# Nanobody substitutions against a mycobacterial GTP cyclohydrolase 1 type 2 homolog

Target sequence, possibly one domain of the protein: MSVRLADVIEVLDQAYPPRLAESWDSVGLVCGDPADVVDSVTVAVDATAAVVDEVPEGGLLLAHHPLLLRGVDTVAASTPKGALVHRLIRSGRSLFTAHTNADSASPGSPTRWRRRWV

Starting nanobody (VHH): QVQLQESGGGLVAAGGSLRLSCAASGNTSLIIMMGWYRQAPGKERELVASILITGTIDYADSVKGRFTISRDNAKNTVYLAMASLKPEDTAVYYCAAKTPFILTSPSKPGPEPVYWGQGTQVTVSS

Modelled complex:
């Protein structure tokens, strides 16, 4: 049976409980359908365009820094952040943020984020 | 990284019951699925039962209603309760655990996504 995004989210929520995030923070699933199949998890510090392009189609991007922390008025593809959201959705890619909750759950250097997963 | 240790195999008469156990150790926080496979002589390894971290369970058609998979989250252990055993259930039973396939950016290969136990023999006599 295939692993779904909901299954990966459960692993991440157990490792990085959302309740540990600072009150101003934005953590958890940013983009993606929990019912979708997910074949890979790519770990990065930031969800930049270059990083998104490295994610296999249908894969989850696990980023340390929030893409949409202060929110947005629009996700139109004509805007930089909207273009990234459209790129993710159209390719079946998803985006999840583990930020201050991750720092709290695994105290230490935030610069070691990628090393925590390998 | 993840080590799996099976127990509970043995010889049992047809119609009997056995309970297999599989304890996971090592880096178990990434385990997203655990399950049981079996391989009879001259046959390919086949899925028997699996359980996802979300609780979704899958059984092979040949064991539905007779086998029950369960998990003890506190012990990182899965069980296979086998009832109404038939000679056709004779096989080596393997525990398996799956982790997400993890990549880093810039790309670095992650660990292999599937881990296997050494297997435990189940023999069902006529």
């Amino acid at each position: 049976m295939s692993v779904r995004l909901a299954d990966v989210i459960e692993v991440l929520d157990q490792a990085y409980p959302p309740r540990l995030a600072e009150s101003w923070d934005s953590v958890g699933l940013v983009c993606g359908d929990p019912a979708d199949v997910v074949d890979s998890v790519t770990v990065a510090v930031d969800a930049t365009a270059a990083v998104v392009d490295e994610v296999p189609e249908g894969g989850l991007l696990l980023a340390h820094h929030p893409l949409l922390l202060r929110g947005v008025d629009t996700v139109a593809a004509s805007t930089p952040k909207g273009a990234l959201v459209h790129r993710l959705i159209r390719s079946g890619r998803s985006l999840f943020t583990a930020h201050t909750n991750a720092d709290s759950a695994s105290p230490g250097s935030p610069t070691r984020w990628r090393r925590r997963w390998v | 990284q993840v080590q799996l240790q099976e127990s509970g195999g043995g010889l049992v008469a047809a119609g009997g019951s056995l309970r297999l156990s599989c304890a996971a150790s090592g880096n178990t926080s990434l385990i997203i699925m655990m399950g049981w496979y079996r391989q009879a002589p001259g046959k390919e390894r086949e899925l028997v039962a699996s359980i996802l971290i979300t609780g979704t369970i899958d059984y092979a058609d040949s064991v539905k209603g007779r086998f029950t998979i369960s998990r003890d989250n506190a012990k990182n252990t899965v069980y296979l309760a086998m009832a109404s055993l038939k000679p056709e259930d004779t096989a080596v039973y393997y525990c398996a655990a799956k982790t997400p396939f993890i990549l880093t950016s810039p790309s670095k290969p992650g660990p292999e996504p599937v881990y296997w136990g050494q297997g435990t023999q189940v023999t069902v006599s006529s």

The site spans the target's N-terminus, a helix bearing Asp7, Glu10 and Val11, the strand from Ser40 to Val43, and Glu54, Pro56 and Trp117. The binder's CDR1 and CDR2 meet the helix, while CDR3 pairs with the strand through backbone hydrogen bonds. Numbering is sequential along each chain, not by an antibody scheme.

All structures and effects on binding are computed, not measured. Each design modifies the best binder so far, called the template, and is compared with it.

## 1. Position 104

With p.Thr104Glu, computed binding is essentially unchanged. In this CDR3 position, threonine and glutamate both rest against target Val118. The added charge finds no partner but appears to be tolerated. The starting binder remains the template.

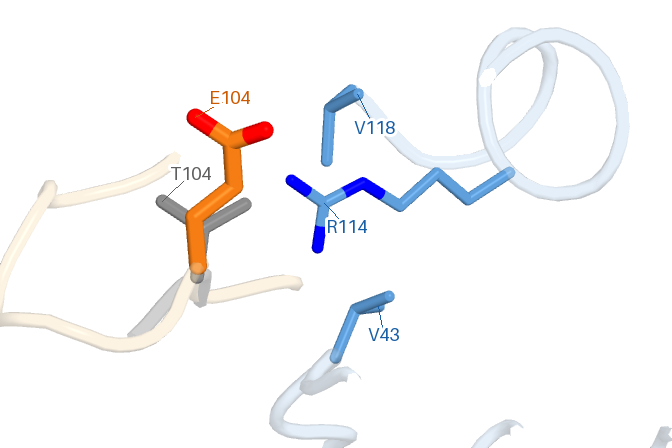
The p.Thr104Glu site with target Val43, Arg114 and Val118, showing the old side chain in gray, the new in orange and target residues in blue. Only one of the repeated predictions is pictured each time, with dashes for its possible hydrogen bonds; only those that persist from model to model count as bonds in the text.

## 2. Position 53

The CDR2 substitution p.Ile53Tyr is computed to be strongly unfavorable and is dropped. Isoleucine lies against Asp7, Glu10 and Val11 of the target helix. The tyrosine variant cannot be docked reliably, so its contacts are unknown. The ring may be too large for this spot.

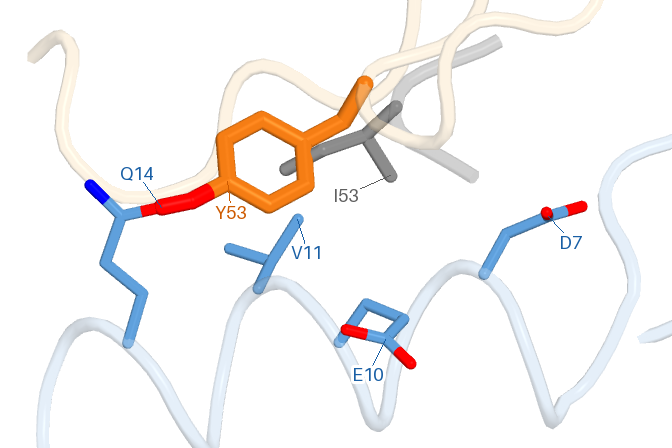
The p.Ile53Tyr site with target Asp7, Glu10, Val11 and Gln14.

## 3. Position 101

Computed binding goes up with p.Phe101Leu, which enters the template. Like phenylalanine, this CDR3 leucine contacts target Ser40 and forms a backbone hydrogen bond with target Val41. Binder Leu103 now reaches Ser40 too, suggesting that the smaller side chain lets the loop settle closer to the strand.

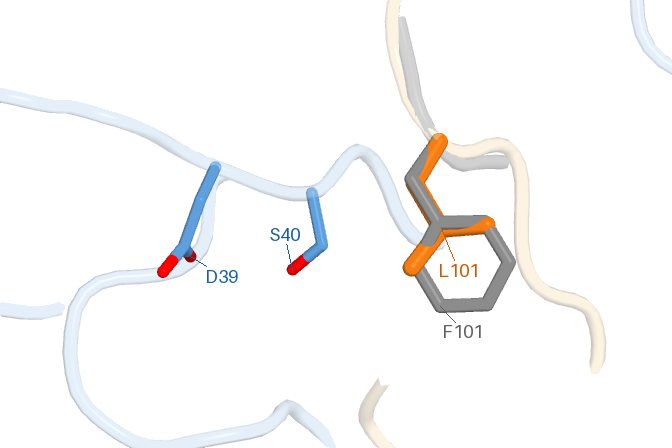
The p.Phe101Leu site with target Asp39 and Ser40.

## 4. Positions 106 and 114

Together, p.Pro106Gly and p.Val114Tyr are expected to help binding, and both are kept. Direct contacts do not explain why: binder residue 106 only grazes target Glu54 before and after, and neither residue at 114 touches the target consistently.

Elsewhere in CDR3, Lys98 gains target Val3 and Pro100 gains target Val41, while Leu103 leaves target Ser40. Glycine's flexibility may let the loop adjust, but the two effects cannot be separated.

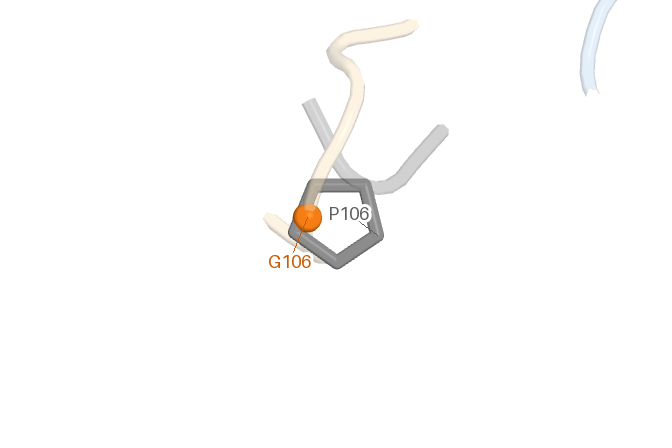
The p.Pro106Gly site, with the old binder overlaid on the new pose and no target residue near enough to draw.

## 5. Positions 33, 52 and 102

The combination of p.Met33Ala, p.Leu52Thr and p.Ile102Val is computed to be favorable and becomes the template. In CDR2, Thr52 adds a hydrogen bond to target Asp7, where leucine offered only packing. In CDR1, Ala33 contacts target Met1, which methionine hardly reached. In CDR3, Val102 retains the contact with target Trp117.

Target Met1 also changes neighbors, leaving binder residues 52, 56 and 58 for Ser50 and framework Tyr37, which hydrogen-bonds to its backbone. Smaller side chains plausibly make room for it, although no single substitution can be credited.

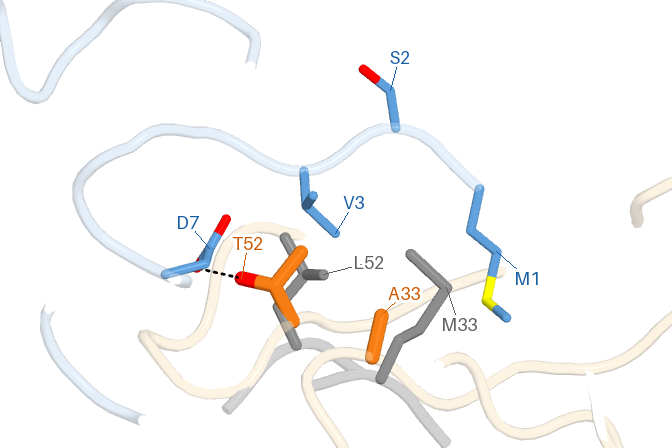
The p.Leu52Thr and p.Met33Ala sites with target Met1, Ser2, Val3 and Asp7.

## 6. Positions 35 and 103

Computed binding goes down sharply with p.Gly35Asp and p.Leu103Gly, so neither is retained. Gly103 keeps the backbone bonds to target Val41 and Val43 but loses leucine's packing against target Thr42 and Pro56. Asp35 places a charge near target Met1 without gaining a stable contact. Binder Ala33 loses Met1, and binder Ile32 loses target Asp7 and Val8. Either substitution could be responsible.

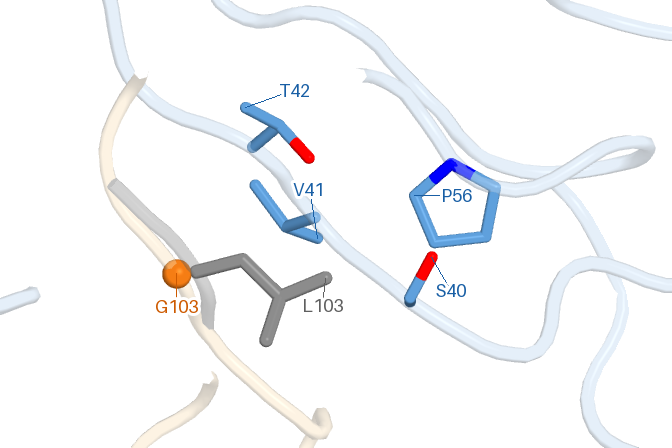
The p.Leu103Gly site with target Ser40, Val41, Thr42 and Pro56.

## 7. Position 103

Introducing p.Leu103Lys leaves computed binding about level, and the template stands. Lysine preserves both bonds to the strand. It trades packing against target Thr42 and Pro56 for a salt bridge with target Glu54 and a hydrogen bond to that residue's backbone. The polar gains seem to offset the lost packing.

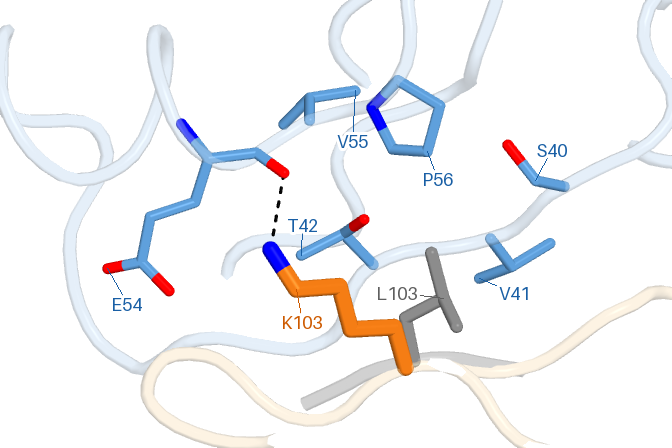
The p.Leu103Lys site with target Thr42, Glu54 and Pro56 among its neighbors.

## 8. Positions 50 and 114

The pair p.Ser50Asp and p.Tyr114Lys is expected to hurt binding badly and is discarded. In the current template, binder Tyr114 lies against target Met1 and hydrogen-bonds to its backbone; lysine does neither. Asp50 in CDR2 still touches Met1, as serine does, but binder Tyr37 lets go of it. Charged groups probably make poor surroundings for the nonpolar methionine side chain.

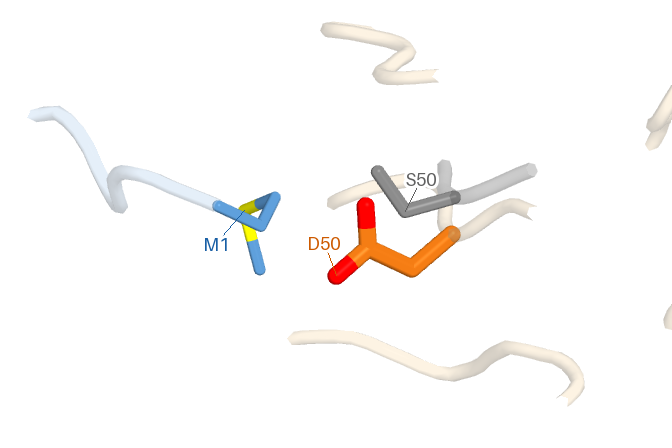
The p.Ser50Asp site with target Met1.

## 9. Positions 32, 56 and 101

Combining p.Ile32Tyr, p.Thr56Arg and p.Leu101Tyr is computed to be highly unfavorable, and the template is unchanged. In CDR1, Tyr32 keeps target Val3, Val8 and Val11 but exchanges Asp7 for Val41. Tyr101 loses target Ser40 and adds a backbone bond to target Val43. In CDR2, Arg56 forms a salt bridge with target Asp7 but also crowds the like charge of target Arg4, which threonine scarcely touches.

The pose shifts, breaking the bond from binder Tyr37 to target Met1 and that from the binder Thr54 backbone to target Asp7. The added bulk may displace the binder.

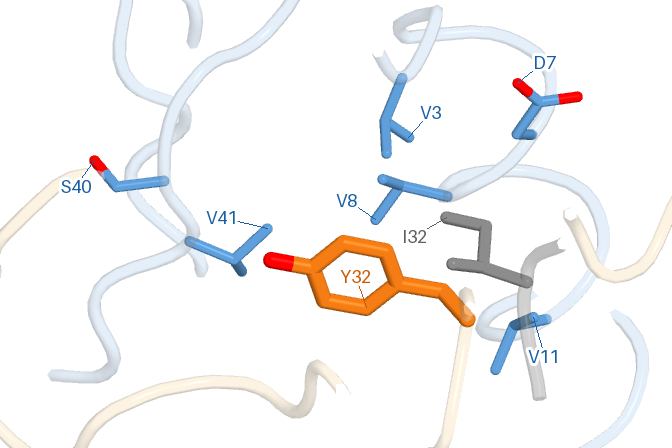
The p.Ile32Tyr site with target Val3, Asp7, Val8, Val11, Ser40 and Val41.

## 10. Positions 56 and 97

Computed binding hardly moves with p.Thr56Ser and p.Ala97Leu, and neither is adopted. Ser56 gains a hydrogen bond to target Arg4, perhaps too exposed to water to add much. At the base of CDR3, residue 97 stays marginal to target Met1 as either alanine or leucine.

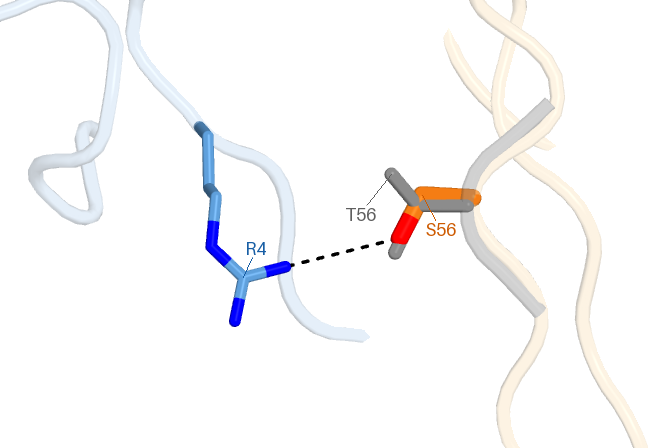
The p.Thr56Ser site with target Arg4.

## 11. Positions 52, 104 and 105

With p.Thr52Phe, p.Thr104Val and p.Ser105Trp, computed binding goes down steeply, and all three are dropped. Phe52 spreads across target Met1, Ser2, Val3 and Asp7 but cannot form threonine's hydrogen bond to Asp7. Binder Thr54 also loses its backbone bond there.

Val104 moves against target Val118. Trp105 gains a backbone bond to target Val43 and covers target Ala44, Ala50, Val51 and Glu54, but gives up serine's hydrogen bond to Glu54. Broader packing apparently fails to replace the bonds to these two acidic residues.

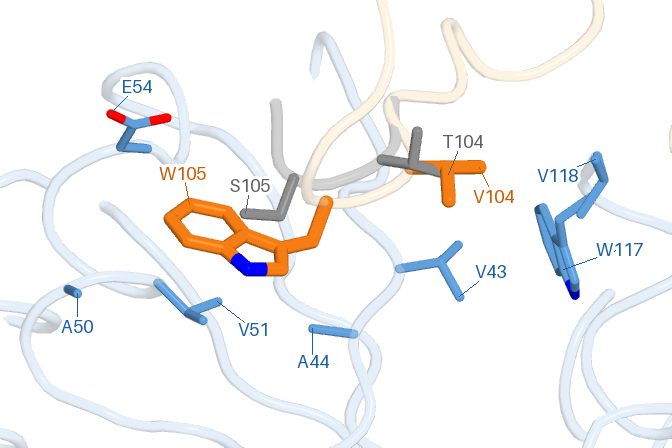
The p.Ser105Trp and p.Thr104Val sites with target Val43, Ala44, Ala50, Val51, Glu54, Trp117 and Val118.

## 12. Positions 56, 100 and 114

The set p.Thr56Ser, p.Pro100Val and p.Tyr114Phe is computed to be roughly neutral, so the template stays. This time Ser56 only brushes target Arg4. Binder residue 100 switches from target Trp117 to Val41. Phe114 loses the hydrogen bond to target Met1 but keeps the packing, suggesting that the ring matters more than its hydroxyl.

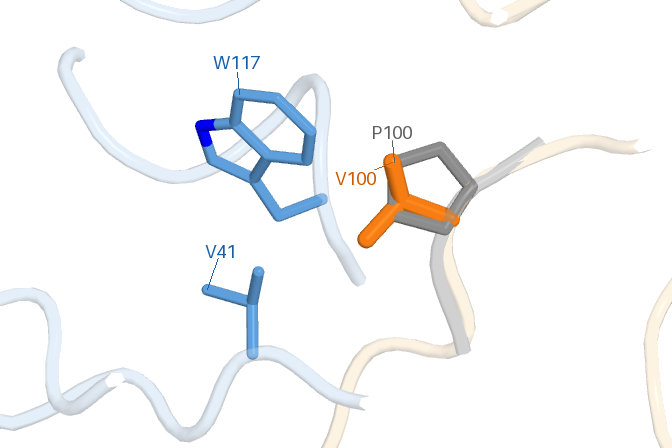
The p.Pro100Val site with target Val41 and Trp117.

## 13. Positions 35, 97 and 106

Taken together, p.Gly35Tyr, p.Ala97Thr and p.Gly106Asn are expected to hurt binding severely and are not carried forward. Tyr35 contacts target Met1, while binder Ala33 and Tyr37 lose it, as though the new ring pushes the methionine aside. Thr97 has no lasting target contact. Asn106 lacks the backbone hydrogen bond that Gly106 makes to target Glu54 in this template, a possible second cost.

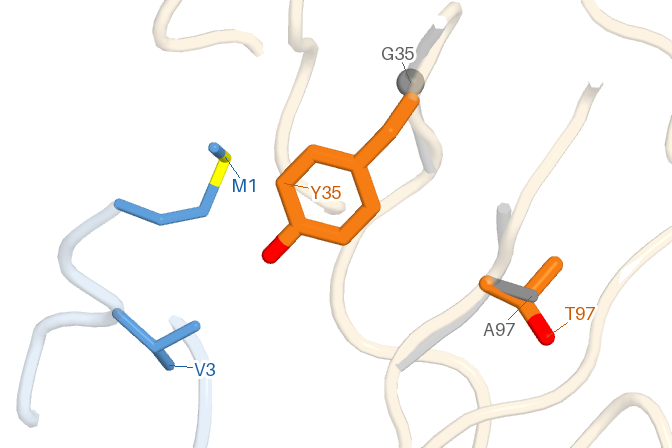
The p.Gly35Tyr and p.Ala97Thr sites with target Met1 and Val3.

## 14. Positions 35, 52 and 114

Computed binding goes down markedly with p.Gly35Ala, p.Thr52Ile and p.Tyr114Phe, leaving the template in place. Ala35 and Phe114 touch target Met1, but binder Tyr37 detaches and the hydrogen bond from 114 disappears. Ile52 contacts target Asp7 without a hydrogen bond, and binder Thr54 loses its backbone bond there. Because Phe114 is tolerated in design 12, positions 35 and 52 are the likelier causes.

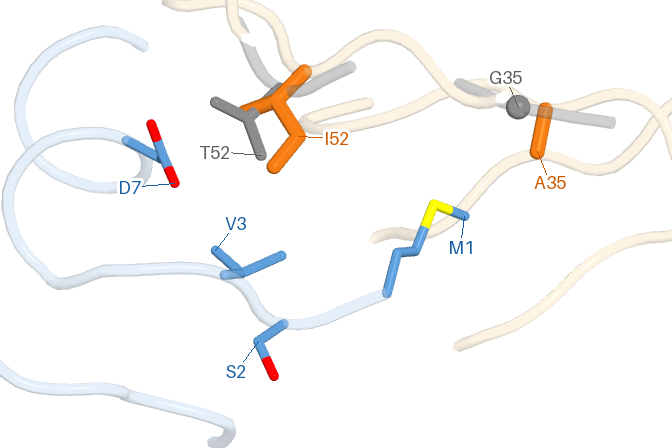
The p.Thr52Ile and p.Gly35Ala sites with target Met1, Ser2, Val3 and Asp7.

## 15. Positions 35 and 101

Pairing p.Gly35Leu with p.Leu101Val is computed to be unfavorable, and neither is kept. Val101 reproduces leucine's contacts with target Ser40 and Val41. Leu35 presses against target Met1, and again binder Tyr37 loses Met1 and binder Thr54 its backbone bond to target Asp7. This points to crowding at 35, although that substitution is not isolated.

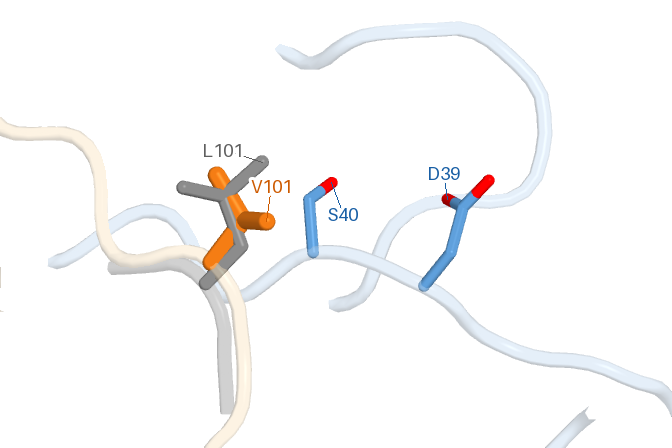
The p.Leu101Val site with target Asp39 and Ser40.

## 16. Position 100

With p.Pro100Ile, computed binding holds about steady, and proline is retained. Isoleucine leaves target Trp117 to lie along target Val38, Asp39, Ser40 and Val41. Meanwhile, binder Ile32 loses target Val8 and Val11, and binder Ala33 loses target Met1. Packing appears to be redistributed with no net gain.

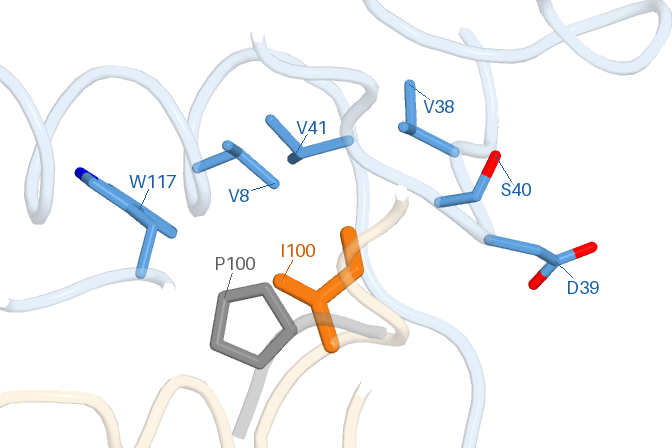
The p.Pro100Ile site with target Val8, Val38, Asp39, Ser40, Val41 and Trp117.

## The best design and the target's preferences

Design 5 is the best overall, carrying p.Met33Ala, p.Leu52Thr, p.Phe101Leu, p.Ile102Val, p.Pro106Gly and p.Val114Tyr. Its computed binding is far above that of the starting nanobody, and its interface is modelled with confidence.

Final sequence: QVQLQESGGGLVAAGGSLRLSCAASGNTSLIIAMGWYRQAPGKERELVASITITGTIDYADSVKGRFTISRDNAKNTVYLAMASLKPEDTAVYYCAAKTPLVLTSGSKPGPEPYYWGQGTQVTVSS

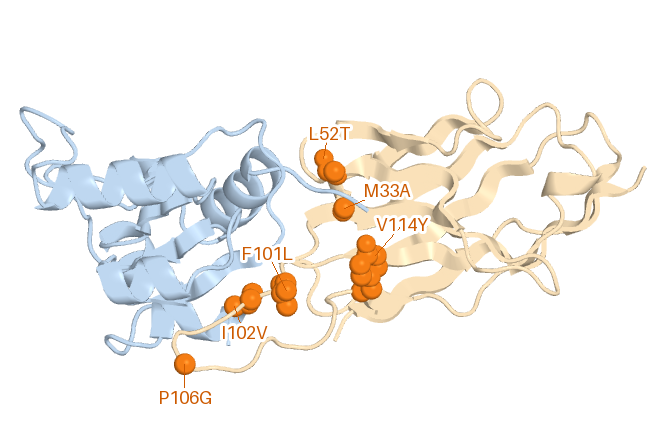
The final complex, with the target in pale blue, the binder in pale orange and side chains that differ from the start as orange spheres.

At the target helix, the predictions favor aliphatic binder residues Ile32 and Ile53, with the hydroxyls of Thr52 and Thr54 bonding to target Asp7. Tyrosine at 53 is strongly disfavored, as are the combinations that put tyrosine at 32 or remove the hydroxyl at 52.

Around target Met1, they favor an uncharged pocket lining of binder Ala33, Tyr37, Ser50 and an aromatic residue at 114, with Lys98 bonding to the target backbone. Glycine appears to suit position 35: every design replacing it lowers computed binding, though each has other substitutions too.

Along the target strand, they favor backbone pairing through binder residues 101 and 103, with leucine over phenylalanine at 101 and either leucine or lysine at 103. Binder Leu30 and Val102 provide nonpolar cover for target Trp117, while the small Ser105 and Gly106 bond to target Glu54. Positions 56, 97, 100 and 104 tolerate some variation. Overall, the predictions favor compact side chains that preserve these hydrogen bonds, and disfavor bulk that adds contacts at their expense.